The binder covered a mostly helical surface on a carrier domain-containing protein from Paenibacillus, where exposed hydrophobic side chains lay among polar and acidic ones. All structures and binding outcomes described here came from computational prediction, and none from an experiment.

Target sequence: MNEELVQKLKEVFSKNGVSISEDDRDMSIDDFFGMDSITYVQILNQIASDFGIKINDADLLSGDLTTFNNILQFINQKQMTNEVR

Starting binder sequence: SEEEEEKEKILEEILEIAKEVRREVAEKVIEKYLEELLESGESDEEVERKIKKVLFSMFRILLLSVVNKFKDDPESFDREKAREILEDFLDKIN

The predicted pose of the binder on its target:
């Protein structure tokens, strides 16, 4: 379950030109990767589409989307909420 | 669906506009904050990096907000209006 999610998320980053290694999963995406803001939003939008969740600007302000691992946790929590519907 | 295809086209339009204005946004934020950061005594390269980090952090929040706004209401999408929203960001940094 978690490994399947990890591979799917790595694929989203890879499709947008970002390779995430195991050593990089806790690194700040904008500090370490120098990620362009446009690419970052493209990745978040693809995540929203591929995982069936919503990502709002408030979610960015919370700091939950700053690392690969934080994004994994965010997706997992959001998917559990959507499945309760 | 046709609605999902329209939303993806709108996303692509917004991202293209963002690419067109990104350099202007970066240049104006550097100009605005450069004097304040130079008073800190750090090197020019360190100051520039910190300014860009702050700018890009703020710009991505605005960009996601614009994307979500027009994904939720595709009929309201107007390329020039989206550009104005992104460019108004430069005035609000002040």
């Amino acid at each position: 379950m978690n490994e399947e999610l990890v591979q799917k998320l790595k694929e989203v980053f890879s499709k947008n030109g970002v390779s995430i290694s195991e050593d990089d999963r806790d690194m700040s995406i904008d500090d370490f990767f120098g990620m362009d803001s446009i690419t970052y939003v493209q990745i978040l939008n693809q995540i929203a589409s591929d995982f069936g969740i919503k990502i709002n600007d408030a979610d960015l302000l919370s700091g939950d989307l700053t690392t690969f691992n934080n994004i994994l946790q965010f997706i997992n929590q959001k998917q559990m909420t959507n499945e309760v519907r | 669906s046709e609605e999902e295809e329209e939303k993806e086209k709108i996303l692509e339009e917004i991202l293209e506009i963002a690419k067109e204005v990104r350099r202007e946004v970066a240049e104006k934020v550097i100009e605005k904050y450069l004097e304040e950061l130079l008073e800190s005594g750090e090197s020019d390269e360190e100051v520039e990096r910190k300014i860009k980090k702050v700018l890009f952090s703020m710009f991505r929040i605005l960009l996601l907000s614009v994307v979500n706004k027009f994904k939720d209401d595709p009929e309201s999408f107007d390329r020039e209006k989206a550009r104005e929203i992104l460019e108004d960001f430069l005035d609000k940094i002040n």

The 94-residue minibinder met this surface with two helices. The first lay against target Ile38, Gln42 and Asn45, while the second ran from target Asp30 and Asp31, past Ser37, Tyr40 and Val41, to Ile55, Leu60 and Leu61. Every mutation was made in the binder, and each variant was built on and compared with the baseline, meaning the best design up to that point.

The first variant combined p.Arg22Tyr, p.Leu64Ile and p.Ser65Ala. Binder Arg22 had formed a salt bridge with target Asp36 and rested on Ile38, binder Leu64 had packed against target Val41, Ile55 and Leu60, and binder Ser65 had grazed target Asp57. Predicted binding was reduced. The complex could not be modelled reliably, and no single mutation could be blamed.

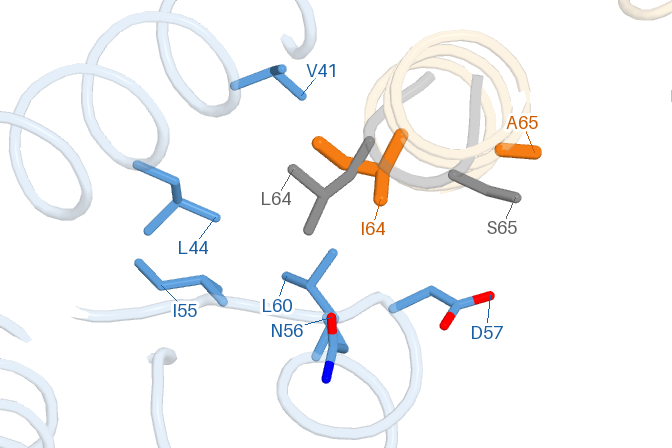
Mutations p.Leu64Ile and p.Ser65Ala, laid onto the earlier design's pose near target Val41, Ile55, Asp57 and Leu60, with old side chains gray, new ones orange and target residues blue. Dashes in these pictures mark polar contacts in a single prediction; the text goes by what most predictions agree on, which may be fewer bonds.

Next came p.Leu11Met, p.Arg22Leu and p.Phe59Leu. Besides the Arg22 salt bridge, these affected binder Leu11, which lay against target Asn45, and binder Phe59, which just reached target Ser37. This variant was inferior by the score. Its placement on the target was uncertain, leaving no contacts to interpret.

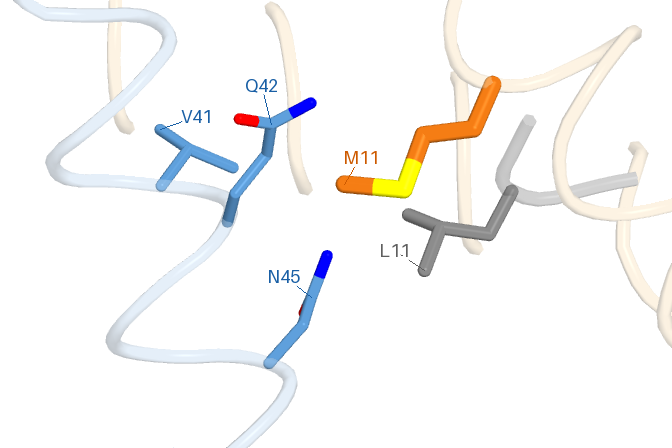
Mutation p.Leu11Met near target Val41, Gln42 and Asn45.

The single mutation p.Arg60Ser replaced a second-helix arginine that paired with target Asp30 and leaned on Ser37 and Tyr40. Predicted binding was greatly improved, and this became the baseline. The serine hydrogen-bonded to target Ser37 and still touched Tyr40. Elsewhere, binder Phe56 gained packing on target Asp30 and Met35, and binder Arg49 formed a salt bridge with target Asp31. Removing a bulky side chain probably let the helix settle more snugly, which outweighed the lost charge pair.

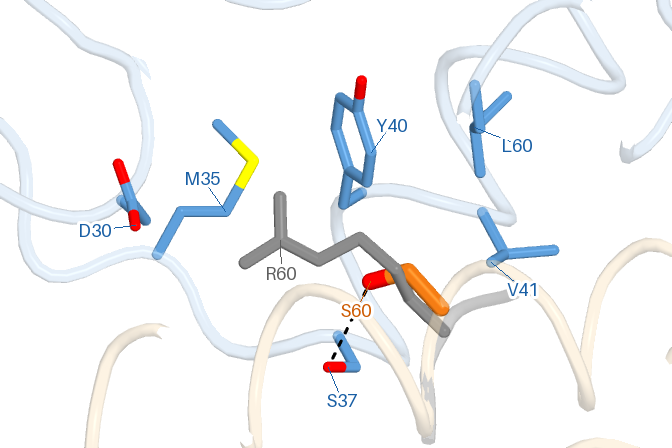
Mutation p.Arg60Ser among target Asp30, Met35, Ser37 and Tyr40.

With serine in place, p.Phe59Tyr, p.Ile61Thr and p.Asp72Leu were tested together. Binder Phe59 had rested on target Ser37, binder Ile61 on target Leu60 and Leu61, and binder Asp72 had brushed target Lys54. The variant was expected to be a much weaker binder. Positions 59 and 72 kept their contacts, but the threonine lay against target Asp57 and Leu61, leaving Leu60. Packing also disappeared between binder Ala18 and target Ile38, and between binder Leu64 and target Val41. Poorer hydrophobic coverage was a plausible cause, though no mutation was isolated.

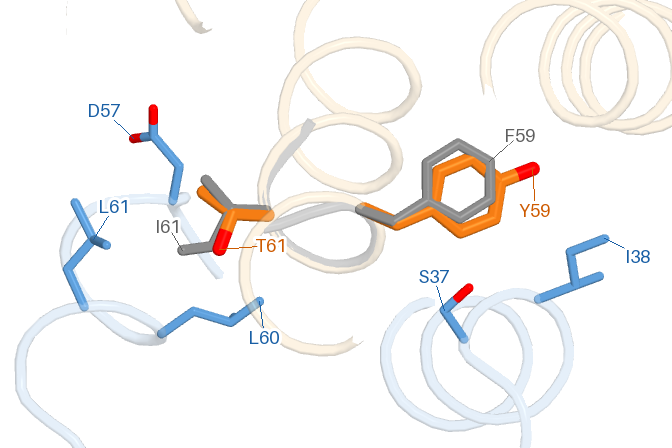
Mutations p.Ile61Thr and p.Phe59Tyr near target Ser37, Asp57, Leu60 and Leu61.

The mutation p.Arg22Glu reversed the charge of the binder residue paired with target Asp36. Predicted binding was essentially unchanged, so the baseline stood. The glutamate only skimmed target Ile38, suggesting that the salt bridge was dispensable in this design. Exposed charge pairs often contribute little because water competes for both partners.

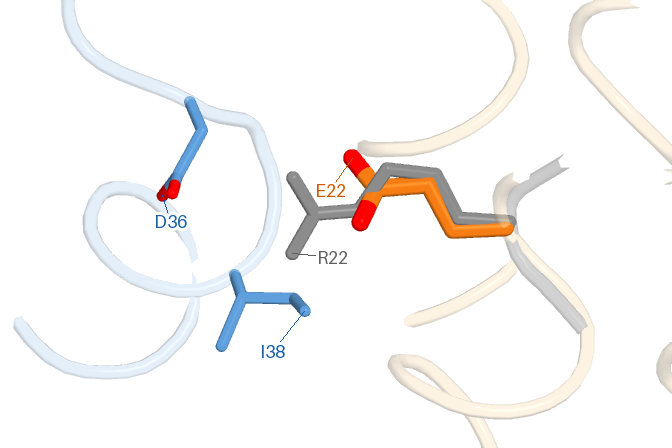
Mutation p.Arg22Glu beside target Asp36 and Ile38.

In p.Ser60Val, a branched hydrophobic residue replaced the serine that hydrogen-bonded to target Ser37 and touched Tyr40. This was predicted to destabilize the complex severely. Valine contacted target Ser37, Tyr40, Val41 and Leu60, and binder Arg22 and Phe59 gained packing on target Ile38. However, the hydrogen bond vanished, as did the contacts of binder Ala18, Arg49 and Leu64 with target Ile38, Asp31 and Val41, respectively. Taken with the arginine result, this suggested a tight site suited to a small polar side chain.

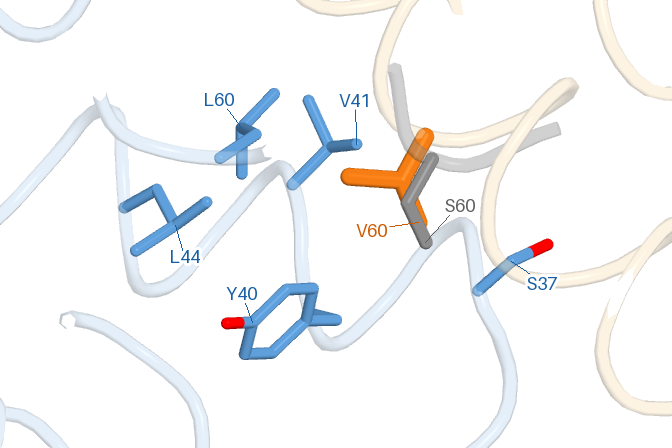
Mutation p.Ser60Val among target Ser37, Tyr40, Val41 and Leu60.

Another variant carried p.Arg49Tyr, p.Lys53Asn and p.Asn68Tyr. Binder Arg49 and Lys53 had formed salt bridges with target Asp31 and Asp30, respectively, and binder Asn68 had hydrogen-bonded to the backbone of target Ile55. By the score it was far inferior, and no dependable pose emerged. Disturbing polar anchors at both ends of the helix may have been too costly.

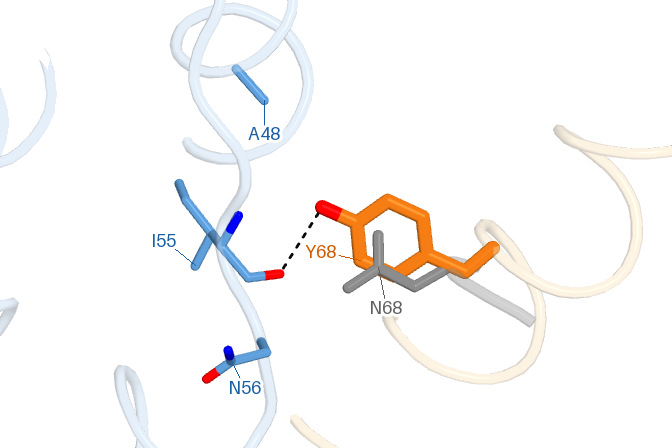
Mutation p.Asn68Tyr near target Ala48, Ile55 and Asn56.

The mutation p.Phe56Ile changed a binder residue that nestled among target Asp30, Met35, Asp36, Ser37 and Tyr40, with a backbone hydrogen bond to Ser37. Predicted binding fell sharply, and the binder could no longer be placed with confidence. Hydrophobicity alone was apparently insufficient here, perhaps because a shorter, branched side chain could not fill the space of a flat ring.

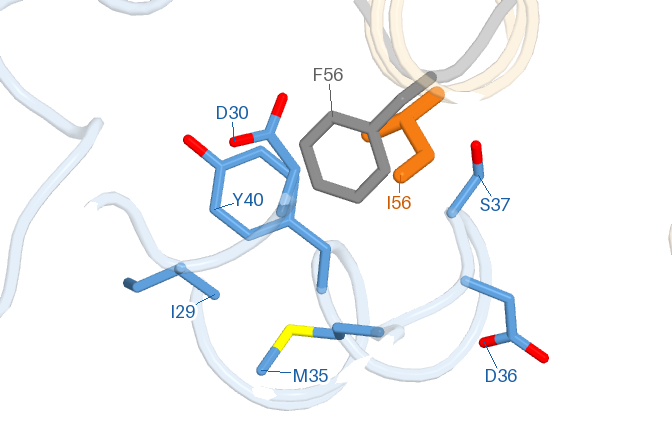
Mutation p.Phe56Ile among target Asp30, Met35, Ser37 and Tyr40.

The same ring was replaced in a variant with p.Phe56Asn, p.Leu63Ser and p.Lys71Arg. Binder Leu63 had covered target Ile38 and Val41, and binder Lys71 had hydrogen-bonded to target Asn45. A much weaker binder was predicted, without a trustworthy pose. Trading two hydrophobic side chains for small polar ones probably removed important packing, although the individual effects were inseparable.

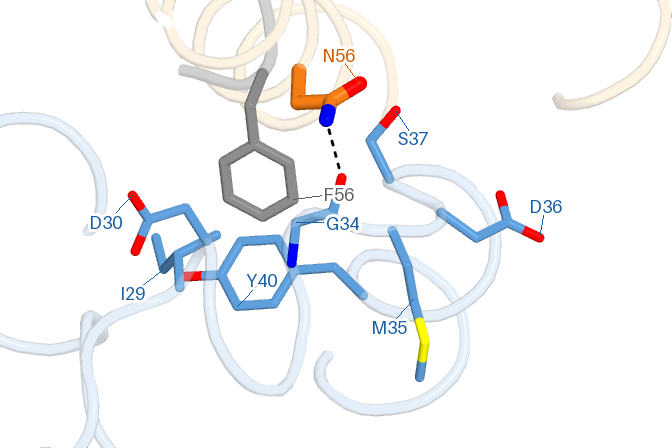
Mutation p.Phe56Asn near target Asp30, Met35, Ser37 and Tyr40.

With p.Leu64Lys, a charge replaced the binder leucine that sat against target Val41, Ile55, Asn56 and Leu60. The mutation was predicted to destabilize the complex greatly, and the binding arrangement became uncertain. This largely nonpolar patch likely offered little compensation for stripping water from a charged amino group.

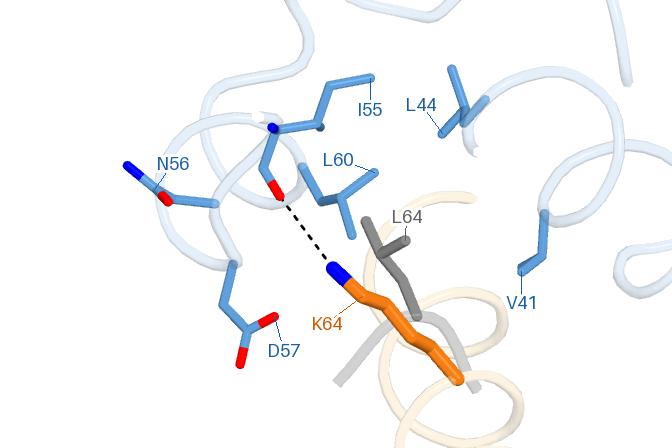
Mutation p.Leu64Lys among target Val41, Leu44, Ile55 and Leu60.

The combination p.Leu15Ile, p.Phe56Asp and p.Phe59Gln altered binder Leu15, which packed on target Ile38 and Gln42, along with both phenylalanines touching target Ser37. It was far inferior by the score and yielded no credible pose. Loss of the Phe56 ring again offered a likely explanation, and an aspartate near target Asp30 and Asp36 could have added repulsion.

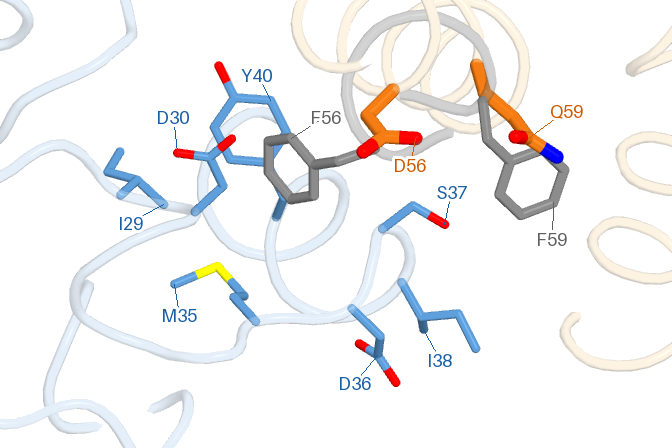
Mutations p.Phe56Asp and p.Phe59Gln near target Asp30, Asp36, Ser37 and Tyr40.

The following variant joined p.Arg22Asn with p.Leu34Gly and p.Ser43Thr. Binder Arg22 had paired with target Asp36, whereas binder Leu34, in the first helix, and Ser43, in a loop, had no lasting target contacts. Predicted binding stayed about level, and the mutations were not kept. The asparagine rested on target Ile38, and the other two remained clear of the target. Binder Arg49 also lost its link to target Asp31, so neither salt bridge appeared essential.

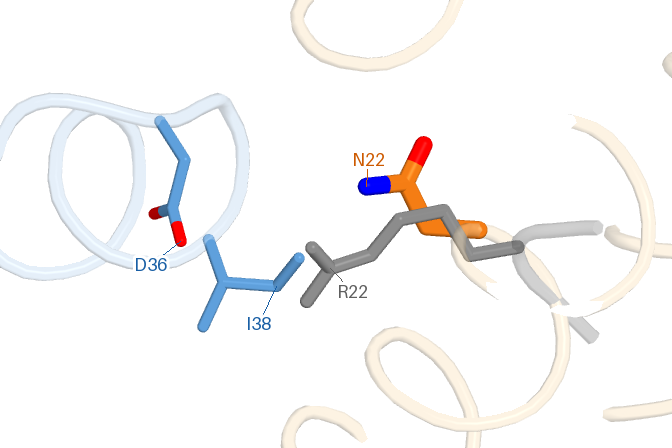
Mutation p.Arg22Asn beside target Asp36 and Ile38.

Then p.Arg22Asp, p.Leu63Ile and p.Ser65Asp changed the binder's partner for target Asp36, its leucine over target Ile38 and Val41, and its serine bordering target Asp57. This variant was expected to be a weaker binder. Binder Asp22 had no persistent contact, the isoleucine kept its packing and added target Ser37, and the salt bridge from binder Arg49 was lost. Binder Asp65 pressed against target Asp57, where repulsion may have contributed.

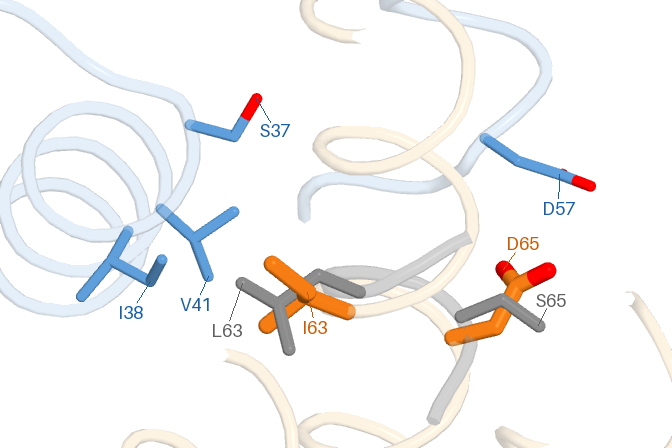
Mutations p.Leu63Ile and p.Ser65Asp near target Ser37, Ile38, Val41 and Asp57.

A further variant introduced p.Ala18Gly, p.Lys28Ile and p.Lys53His. Binder Ala18 had packed on target Ile38, binder Lys28 had made no regular contact, and binder Lys53 had paired with target Asp30. It was superior by the score, and all three mutations entered the baseline. The histidine hydrogen-bonded to target Asp30, the glycine only grazed target Ile38, and the isoleucine stayed off the interface. Binder Leu15, Phe59 and Leu63 gained packing on target Val41, Ile38 and Ser37, respectively, while binder Leu64 lost target Val41. A subtle reseating may have helped, but credit could not be assigned.

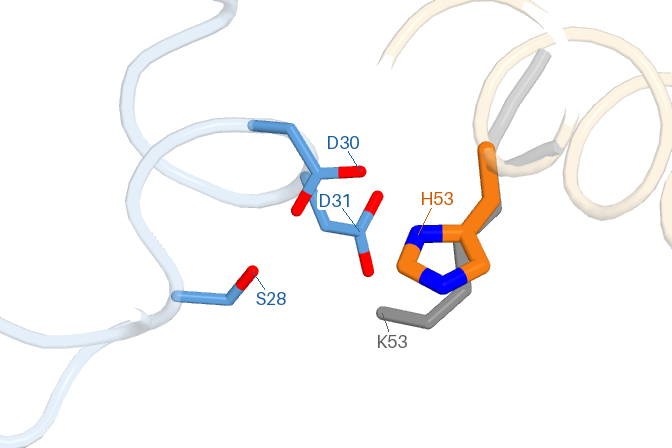
Mutation p.Lys53His near target Ser28, Asp30 and Asp31.

On this baseline, p.Arg22Asp was tested alone, replacing the arginine still paired with target Asp36. Predicted binding was greatly reduced. The aspartate found no stable partner, and binder Phe59 lost its hold on target Ile38. An uncompensated acid near target Asp36 might have been unfavorable, but glutamate had been tolerated on an earlier baseline, so the contacts did not fully explain the drop.

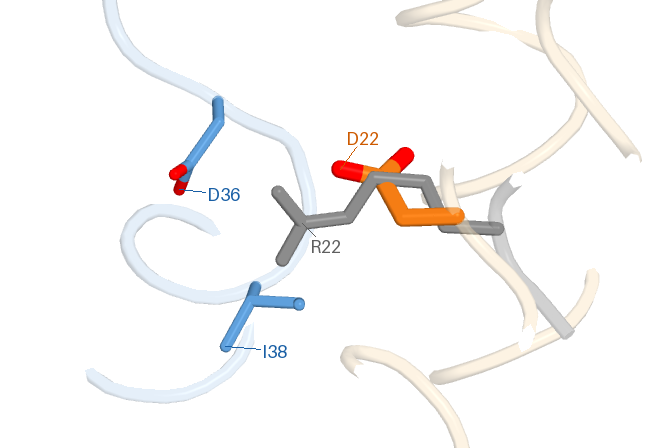
Mutation p.Arg22Asp beside target Asp36 and Ile38.

The same p.Arg22Asp mutation was then combined with p.Lys19Arg and p.Ile61Pro. Binder Lys19 had lain against target Ile38, and binder Ile61 against target Leu60 and Leu61. Together they were predicted to stabilize the complex, and all were carried forward. Binder Arg19 took over the salt bridge to target Asp36 while still touching Ile38, binder Asp22 hydrogen-bonded to target Ser37, and the proline retained both leucine contacts.

Binder Lys52 and Ser60 gained hydrogen bonds to the target backbone at Asp30 and Ser37, respectively, and binder Leu64 regained target Val41. Binder Leu15 lost that valine, and binder His53 and Phe56 lost their hydrogen bonds. The companion mutations evidently changed the effect of aspartate, perhaps because the new arginine balanced the local charge, though the proline could also have contributed.

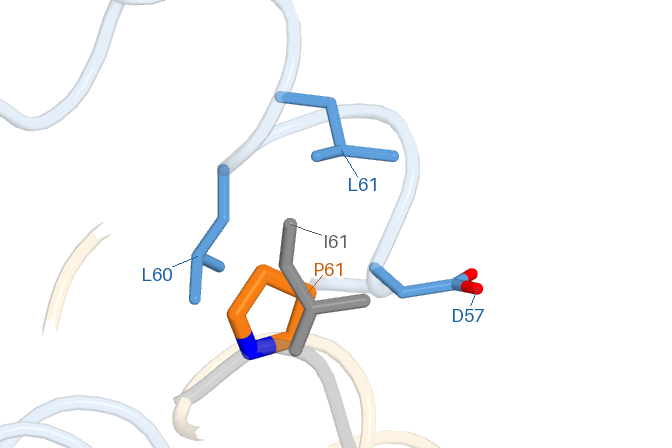
Mutation p.Ile61Pro against target Asp57, Leu60 and Leu61.

The mutation p.Leu38Gly removed a first-helix side chain with no sustained target contact. The variant was comparable by the score and was not retained. The glycine also stayed away from the target, which probably explained the indifference, although binder Lys52 gained a salt bridge with target Asp31.

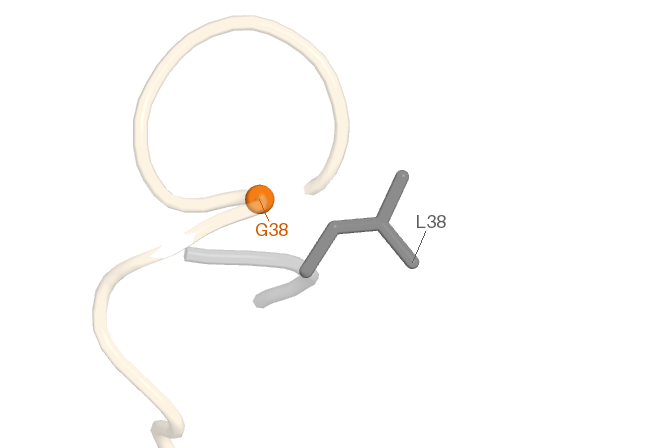
Mutation p.Leu38Gly, with no target residue close enough to be drawn.

In p.Leu55Val, a second-helix leucine that scarcely reached target Ser37 was shortened. The variant was expected to be a stronger binder and became the baseline. Valine made the same marginal contact. Binder His53 recovered its hydrogen bond to target Asp30, binder Asp22 exchanged its bond to target Ser37 for packing on Ile38, and binder Ser60 packed on target Ser37 instead of bonding to its backbone. Any benefit was probably indirect, and these contacts did not clearly account for it.

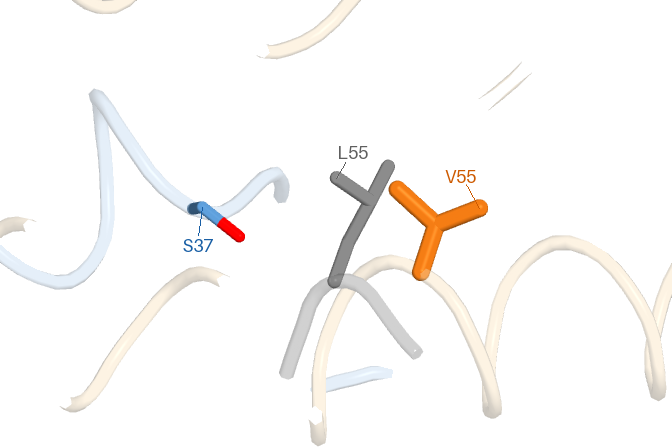
Mutation p.Leu55Val near target Ser37.

That variant was the best overall, far superior to the starting design by the score and with a confidently modelled interface. It carried p.Ala18Gly, p.Lys19Arg, p.Arg22Asp, p.Lys28Ile, p.Lys53His, p.Leu55Val, p.Arg60Ser and p.Ile61Pro.

Final binder sequence: SEEEEEKEKILEEILEIGREVDREVAEIVIEKYLEELLESGESDEEVERKIKHVVFSMFSPLLLSVVNKFKDDPESFDREKAREILEDFLDKIN

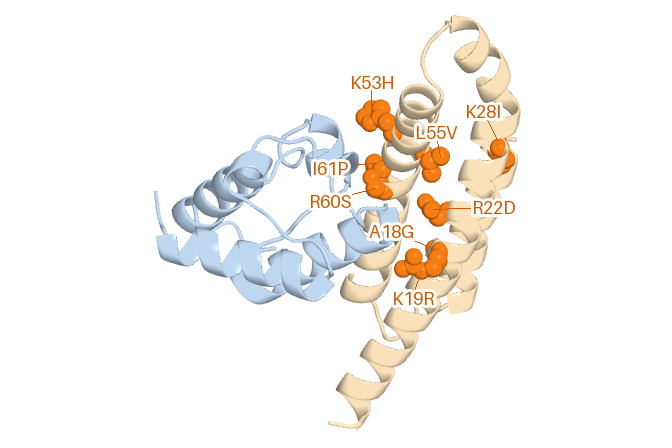
The whole final complex, with the target pale blue, the binder pale orange and side chains that differ from the start shown as orange spheres.

For this target, the predictions most clearly favored three features of the binder's second helix: an aromatic ring at position 56 against target Met35, Ser37 and Tyr40, a small polar serine at 60, and a hydrophobic leucine at 64 over target Val41, Ile55 and Leu60. The best model also used nonpolar binder residues at 15 and 63 to cover target Ile38, and at 61 to cover target Leu60 and Leu61. Around this core, binder Arg19, Arg49 and His53 met target Asp36, Asp31 and Asp30, respectively, while binder Asn68, Lys71 and Asp72 engaged the target's Ile55 backbone, Asn45 and Lys54. Those supporting roles were less firmly established, and valine at binder position 55 seemed to help indirectly.

The predictions argued against replacing the binder's Phe56 ring, placing arginine or valine at 60, or burying a charge at 64. More tentatively, they disfavored an acid facing target Asp57, and they favored aspartate at binder position 22 only when Arg19 and Pro61 accompanied it.